Mutants of a nanobody against a YCII-related domain

The target is a bacterial YCII-related domain-containing protein: MKRFLATYMGSPNSSKKAEWDKLPEEQRKSLEKAGMEAWQKWGQEHHKAIVDMGAPIGKTKLANKDGISNSHNMITAFTVVEAESHEAAAKMFVNHPHFTIFPGESVEIMECLPMPTQK

The starting nanobody, numbered sequentially along its chain, is: QVQLQESGGGSVQAGGSLRLSCVASGSVTYIINADWYRQAPGKQRELVAGINFFGKLDYGDFVKGRFTISRDNAKNTVYLQMDSLKPEDTAVYYCAALLLLTGGKFGNYWGHGTQVTVSS

This is the structural model for those sequences.
Amino acid sequence: MKRFLATYMGSPNSSKKAEWDKLPEEQRKSLEKAGMEAWQKWGQEHHKAIVDMGAPIGKTKLANKDGISNSHNMITAFTVVEAESHEAAAKMFVNHPHFTIFPGESVEIMECLPMPTQK
Amino acid sequence: QVQLQESGGGSVQAGGSLRLSCVASGSVTYIINADWYRQAPGKQRELVAGINFFGKLDYGDFVKGRFTISRDNAKNTVYLQMDSLKPEDTAVYYCAALLLLTGGKFGNYWGHGTQVTVSS
């Protein structure tokens, strides 16, 4: 089994997010609840393959040659999964609630490459 | 105003049972994950039970099958069923949870605690 990092990508400036933000509060709350229920069912369906369910991602600090500053990126959450192949890992996220119910853009799936040295 | 409120604590004799509830109230859309912690006087806070978003359960070693965590998403409530209580279980029990708030933001919250006292 190989390990894969899945990142839930979103954009605060997308037209999809803009339309979501215009929804009446009760309608948005109903969709948020439905989305969380669907996401929870997705996780239960794939429970054997989930290594780390992940978490929503908070604020970003950037560390570089100039020190530490505030920044941002498009990652909104993450999950770590196991699968036999990259394609098998990616197939787990087809029709995921992140982009089918919530105004997320996509999920990006990348292999966590094994370290070459065990000692 | 968002808060977690524990209830169901109290005094019981050894071997008895209690059921704790933790209700998330205010502008809360969903409980993402939740934990129960306990703290006895002079001791460090310790994990009793946790339930993550996908339903994976975690229990402190001292629980030994006596306690069960569960949730009711419709009521924004998390439960701790405590059976076969021992005097060593005497502590203040705290609920902690990651919540999805109305408007799409997430926040971590702690309840105020509920006292459980087990007499021999």

All structures and binding effects here come from computation rather than measurement.

The first mutant makes the replacements F54V in CDR2 and L98G in CDR3. Its predicted interface is worse than that of the running best, the starting nanobody. F54 lies against target W39, W42, G43, I50 and M53, whereas valine keeps only G43 and M53 and adds a backbone hydrogen bond to Q44. G98 loses target P56, and binder N52 loses target M53. Reduced hydrophobic contact is the likely cost.

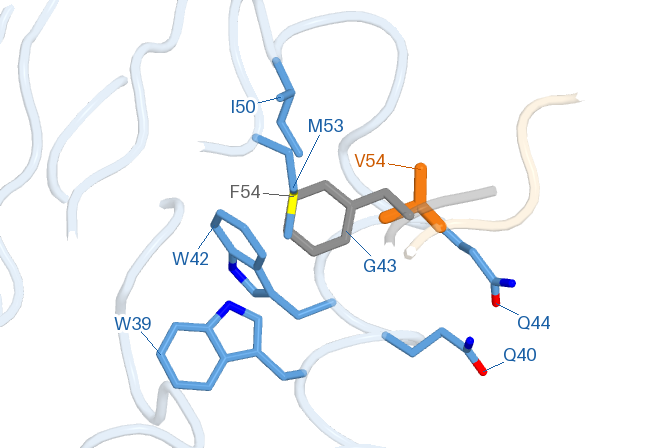
F54V near target W39, W42, I50 and M53, with the old side chain gray, the new one orange and target residues blue. Each close-up shows one of several predicted models, with close polar atoms joined by dashes; the text counts only contacts that most of the models share.

According to the prediction, the L100V and T102E mutant, both in CDR3, binds worse than the running best. V100 still touches target M36. E102 forms a salt bridge with target K29 but sits near the like charge of E25, which threonine used to contact. In CDR1, T29 loses its hydrogen bond to target E32, and both T29 and Y30 lose target K33. The salt bridge apparently cannot make up the difference.

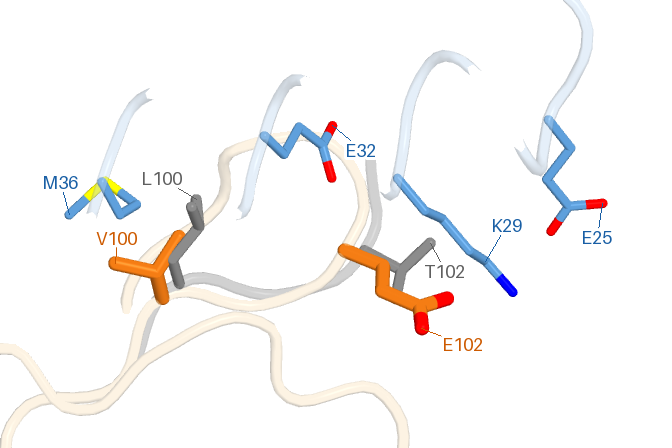
T102E and L100V with target E25, K29, E32 and M36.

For F54A with L100N, the computed verdict is strongly unfavorable. No reliable pose emerges, so the new contacts are unknown. Alanine removes the ring that meets target W39 and W42, and asparagine puts a polar group where leucine meets M36, plausibly weakening two hydrophobic contacts at once.

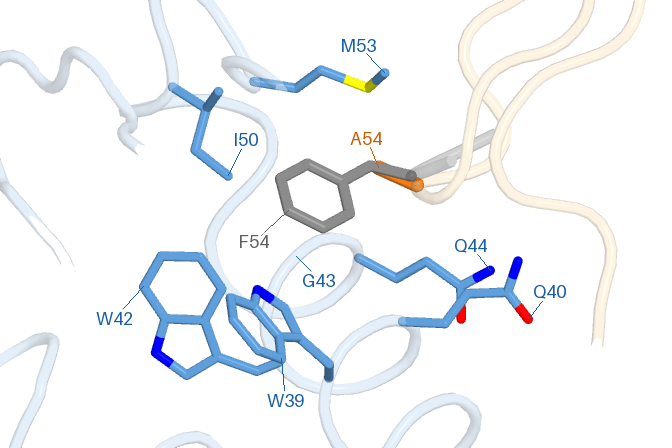
F54A overlaid on the running best's pose, near target W39, W42, I50 and M53.

Y30P in CDR1 with F53L in CDR2 is predicted to weaken binding greatly, and the model cannot place the mutant with confidence. In the running best, Y30 lies along target K33, M36, E37 and Q40, while F53 covers M36, W39, Q40 and M53. Both hydrogen-bond to Q40, F53 through its backbone. Two rings leave this helix together, and proline may also distort CDR1.

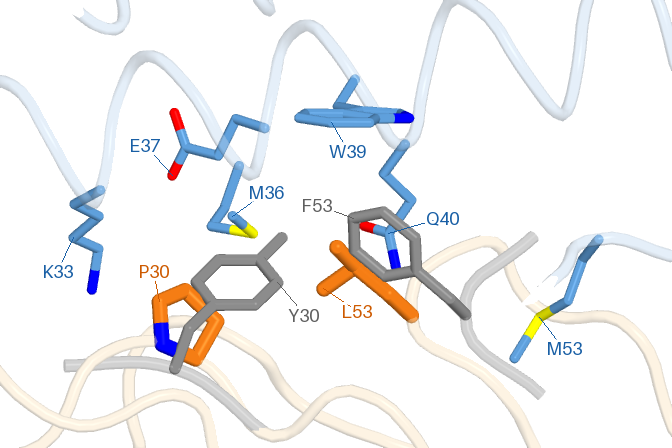
F53L and Y30P overlaid on the running best's pose, near target M36, W39 and Q40.

The modelled interface for Y30L with F53R is far worse than that of the running best. The nanobody docks differently: L30 only grazes target Q27, while R53 forms a salt bridge with E19, contacts W20, L31 and I101, and hydrogen-bonds to the I101 backbone. These contacts seem a poor exchange for the aromatic packing around target M36 and Q40.

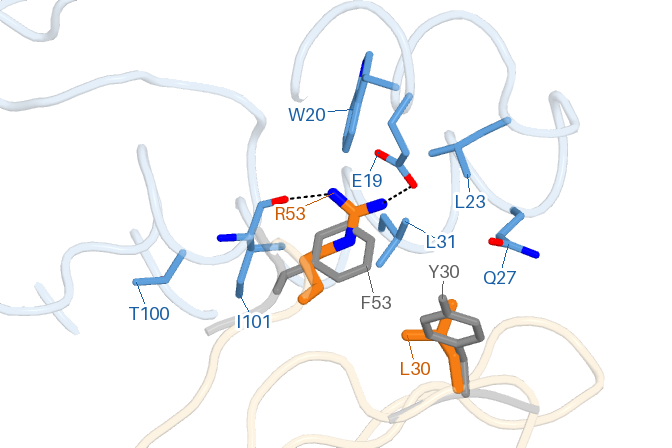
F53R and Y30L near target E19, W20, Q27 and I101, with the old binder overlaid on the new pose.

The prediction has the Y30R and F53H mutant binding far worse than the running best, with no dependable pose. Histidine keeps a ring, but a smaller and more polar one, and arginine brings a flexible, charged chain. Either may be a poor partner for target M36, which both original residues touch.

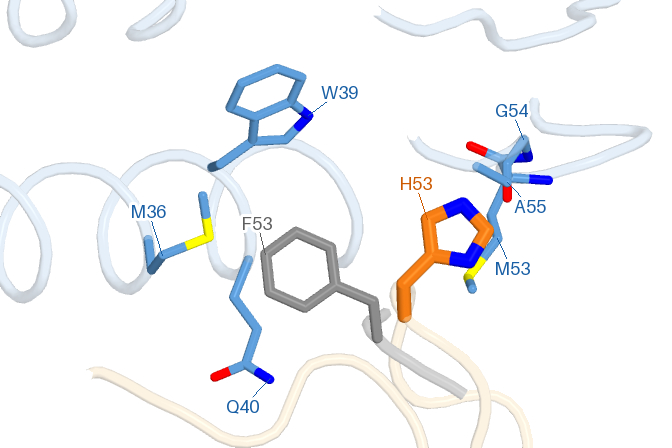
F53H overlaid on the running best's pose, near target M36, W39, Q40 and M53.

Looking at Y30Q with L100P, the predicted verdict is very unfavorable, and the pose is uncertain. Glutamine can form hydrogen bonds but lacks the flat surface that tyrosine lays on the target helix. Proline replaces another contact with target M36 and may constrain CDR3.

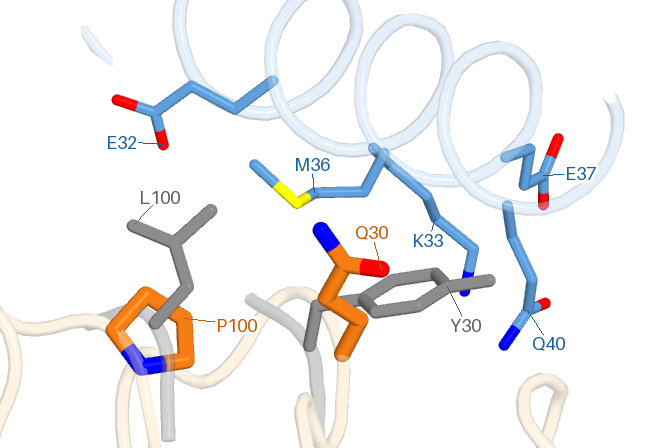
Y30Q and L100P overlaid on the running best's pose, near target K33, M36, E37 and Q40.

N33R in CDR1 with G103Q in CDR3 weakens computed binding. N33 only brushes target M53, as G103 does R28 and E32, and neither longer side chain finds a lasting partner. Binder T102 moves from target E25 to K29. These small changes do not clearly explain the loss.

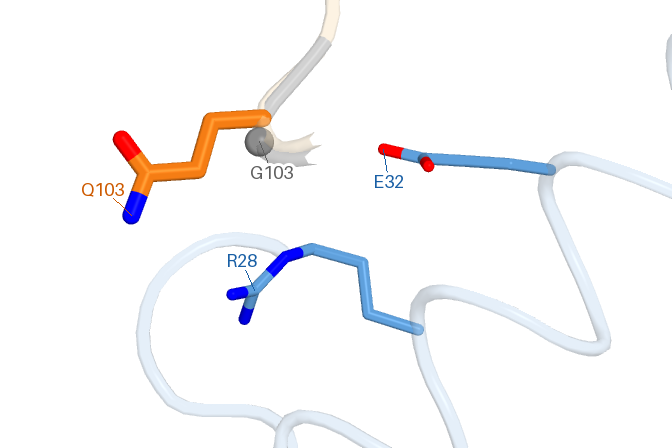
G103Q with target R28 and E32.

The predicted interface for N33I with L100V is much worse than that of the running best, and no pose is trustworthy. V100 kept its contact with target M36 when paired with T102E, so suspicion falls on I33 or the combination. Since N33 hardly meets the target, its role may be to support the shape of CDR1.

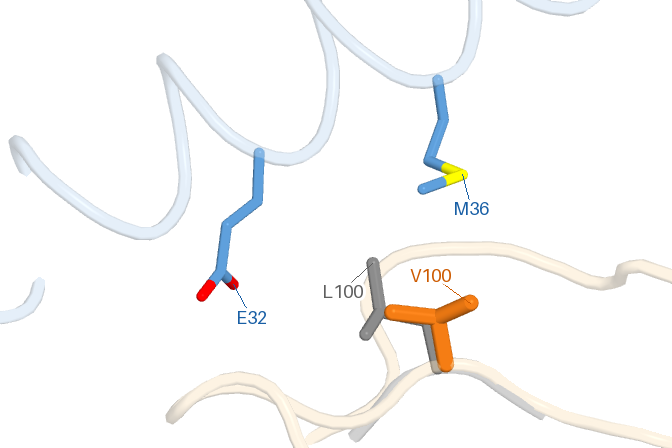
L100V overlaid on the running best's pose, with target E32 and M36.

According to the prediction, the mutant with F53V and CDR3's G104L binds about as well as the running best. V53 retains only faint contact with target M36, Q40 and M53, and Y30 loses target K33 and E37. However, L104 keeps glycine's backbone hydrogen bond to target E32 and packs against K17, W20, E32, F102 and P103. Binder I32 also gains target M36, and G103 a backbone hydrogen bond to E32. Gains and losses seem to cancel, and neither replacement is kept.

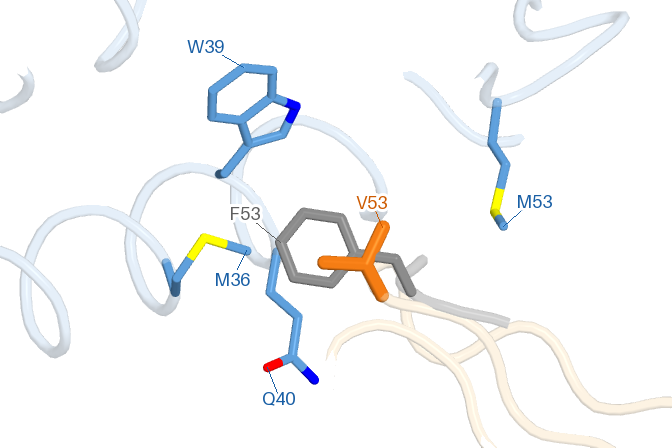
F53V with target M36, W39, Q40 and M53.

For F54W with L98Y, the modelled verdict is strongly unfavorable. W54 still meets target W39, W42, G43 and M53 but loses I50, and Y98 scarcely reaches P56. The indole may fit less well than a phenyl ring, or tyrosine's hydroxyl may be awkward at 98, though the contacts only partly explain so large a drop.

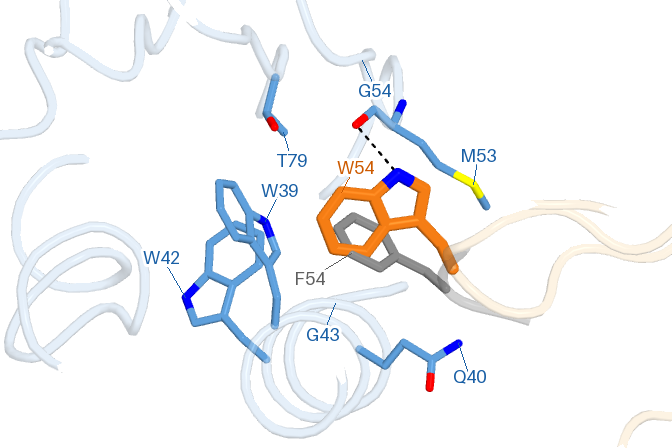
F54W near target W39, W42, G43 and M53.

T29I with G104L is predicted to strengthen binding. I29 gives up threonine's hydrogen bond to target E32 but packs against K29 as well as E32 and K33, whose side chains have nonpolar stems. L104 reaches target W20, E32, F102 and P103 and keeps the backbone hydrogen bond, this time with F53 intact. Binder T102 shifts from target E25 to K29. Added hydrophobic contact probably accounts for the gain, and this mutant becomes the running best.

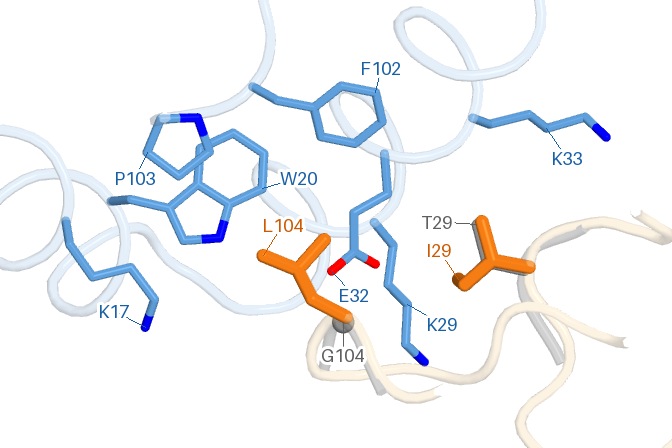
T29I and G104L near target W20, K29, E32, K33, F102 and P103.

The computed interface for Y30S with L104V is worse than that of the running best. S30 keeps target M36 but loses E37 and Q40, including the hydrogen bond. V104 still holds target E32 but falls short of W20, F102 and P103, and framework N73 loses a backbone hydrogen bond to target K33. Both side chains appear too short.

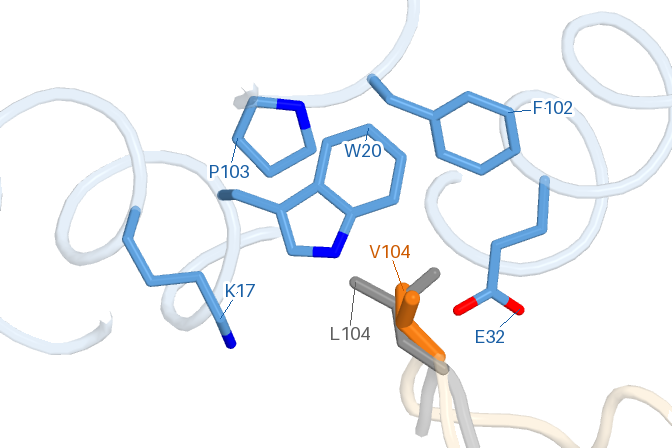
L104V near target W20, E32, F102 and P103.

By prediction, the mutant with CDR1's I31V and L98F binds better than the running best. Position 31 has no stable target contact before or after, F98 meets target P56 as leucine did, and binder I32 gains M36. Aromatic rings often pack well on proline, but subtle reshaping of CDR1 could also contribute. Both replacements carry forward.

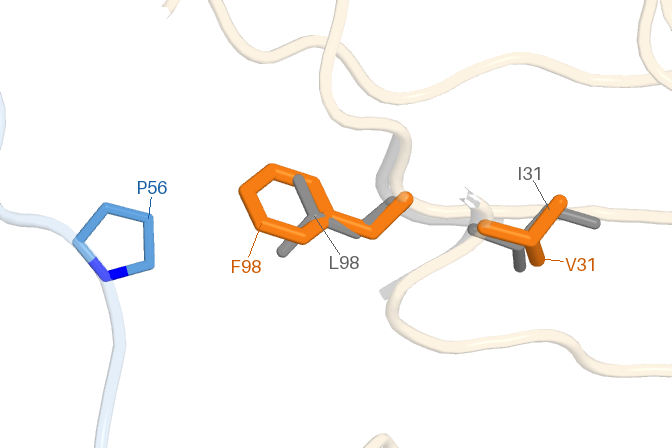
L98F and I31V with target P56.

Looking at I29Y with I32W, the predicted verdict is very unfavorable, and no convincing pose is found. The isoleucines sit against the target helix, I29 on K29, E32 and K33 and I32 on M36. Two bulky rings may crowd CDR1 there.

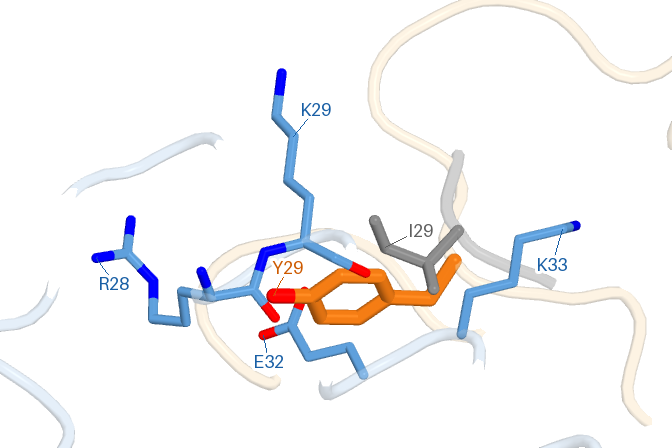
I29Y overlaid on the running best's pose, near target K29, E32 and K33.

I32V with L100F strengthens modelled binding. V32 keeps only slight contact with target M36, but F100 extends leucine's contact with M36 to include E32 and F102. The ring probably fills space beside the target surface that L104 covers, and the smaller valine may leave it room. The pair joins the running best.

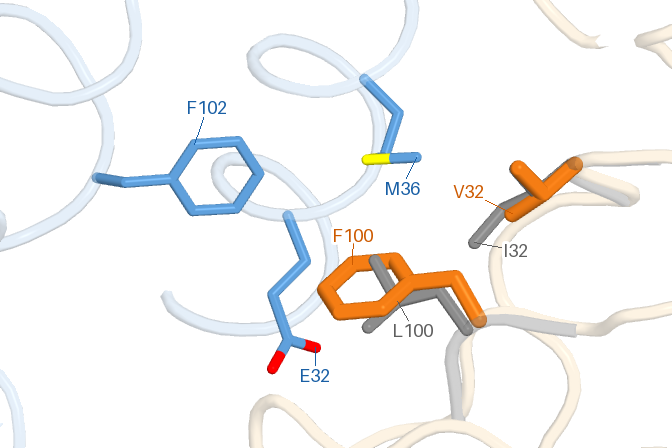
L100F and I32V with target E32, M36 and F102.

The predicted interface for Y30R with T102L is far worse than that of the running best. The pose shifts, and neither new residue holds a steady contact. Gone are tyrosine's packing along the helix and hydrogen bond to target Q40, threonine's contact with K29, and binder N73's backbone hydrogen bond to K33. Every mutant lacking Y30 fares worse in the predictions, suggesting an anchoring role, although each carries a second replacement.

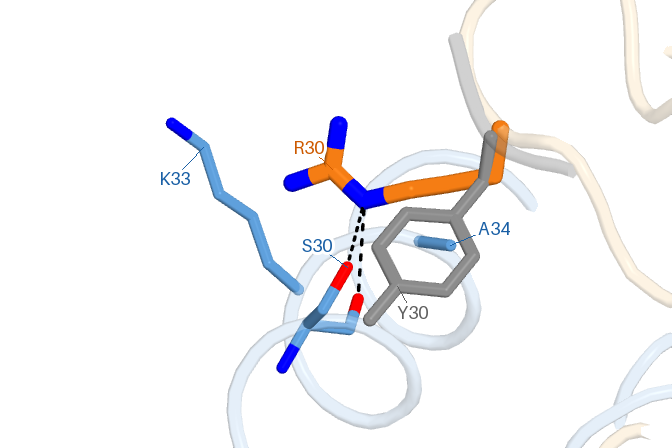
Y30R near target S30, K33 and A34, with the old binder overlaid on the new pose.

According to the prediction, the N33D and L104F mutant binds far worse than the running best, and its pose is unresolved. Phenylalanine may be too large for leucine's place among target W20, F102 and P103. Alternatively, a charge at binder position 33 may unsettle CDR1.

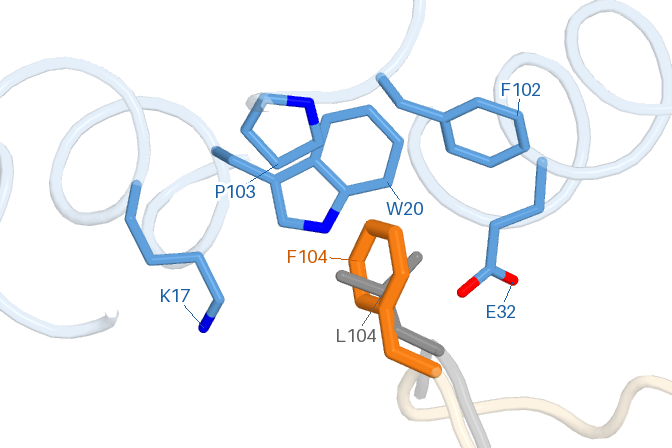
L104F overlaid on the running best's pose, near target W20, E32, F102 and P103.

For N52I with F53N in CDR2, the computed verdict is strongly unfavorable. I52 loses target M53, and N53 keeps only a glancing contact with it in place of phenylalanine's broad packing. Binder Y30 and N73 both lose their hydrogen bonds to target Q40, and Y30 also loses K33, while F106 gains M36. The CDR2 changes seem to loosen the neighboring contacts too.

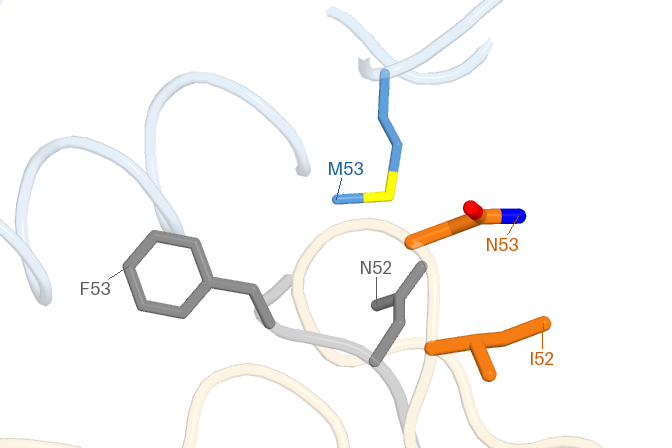
F53N and N52I near target M53, with the old binder overlaid on the new pose.

The overall best design carries T29I, I31V, I32V, L98F, L100F and G104L. It has a confidently modelled interface and is predicted to bind far better than the start: QVQLQESGGGSVQAGGSLRLSCVASGSVIYVVNADWYRQAPGKQRELVAGINFFGKLDYGDFVKGRFTISRDNAKNTVYLQMDSLKPEDTAVYYCAAFLFLTGLKFGNYWGHGTQVTVSS

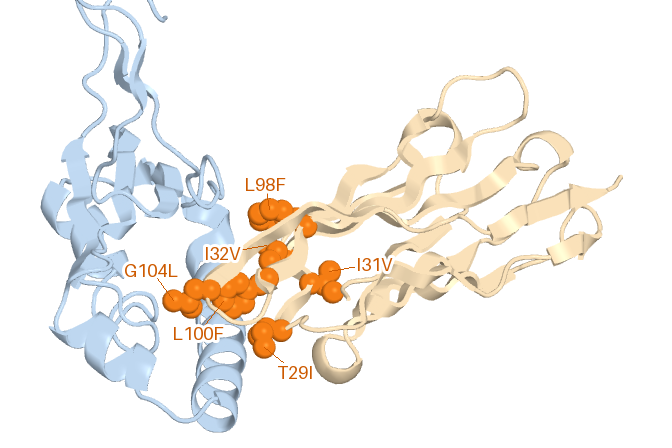
The final complex, with the target pale blue, the binder pale orange and the changed side chains as orange spheres.

The predictions favor broad hydrophobic coverage of the target's helical face from K29 to G43 and the nearby loops. On the binder, they favor tyrosine at 30, hydrogen-bonded to target Q40 alongside N73, and phenylalanines at 53 and 54, which together cover target M36, W39, W42, I50 and M53. They also favor isoleucine at 29 against target K29, E32 and K33, phenylalanine at 98 beside F106 on target P56, and phenylalanine at 100 on target M36 and F102. Leucine at 104 reaches target W20, F102 and P103 while its backbone bonds to E32. The replacements all come in pairs, so individual contributions remain inferences.

The predictions disfavor mutants that put polar or small residues in place of the rings at binder positions 30, 53 and 54, with F53V breaking even only alongside G104L. They also disfavor those that replace binder N33, introduce proline at 30 or 100, add charged side chains, or overshoot in size, as with tryptophan at 32 or 54 and phenylalanine at 104.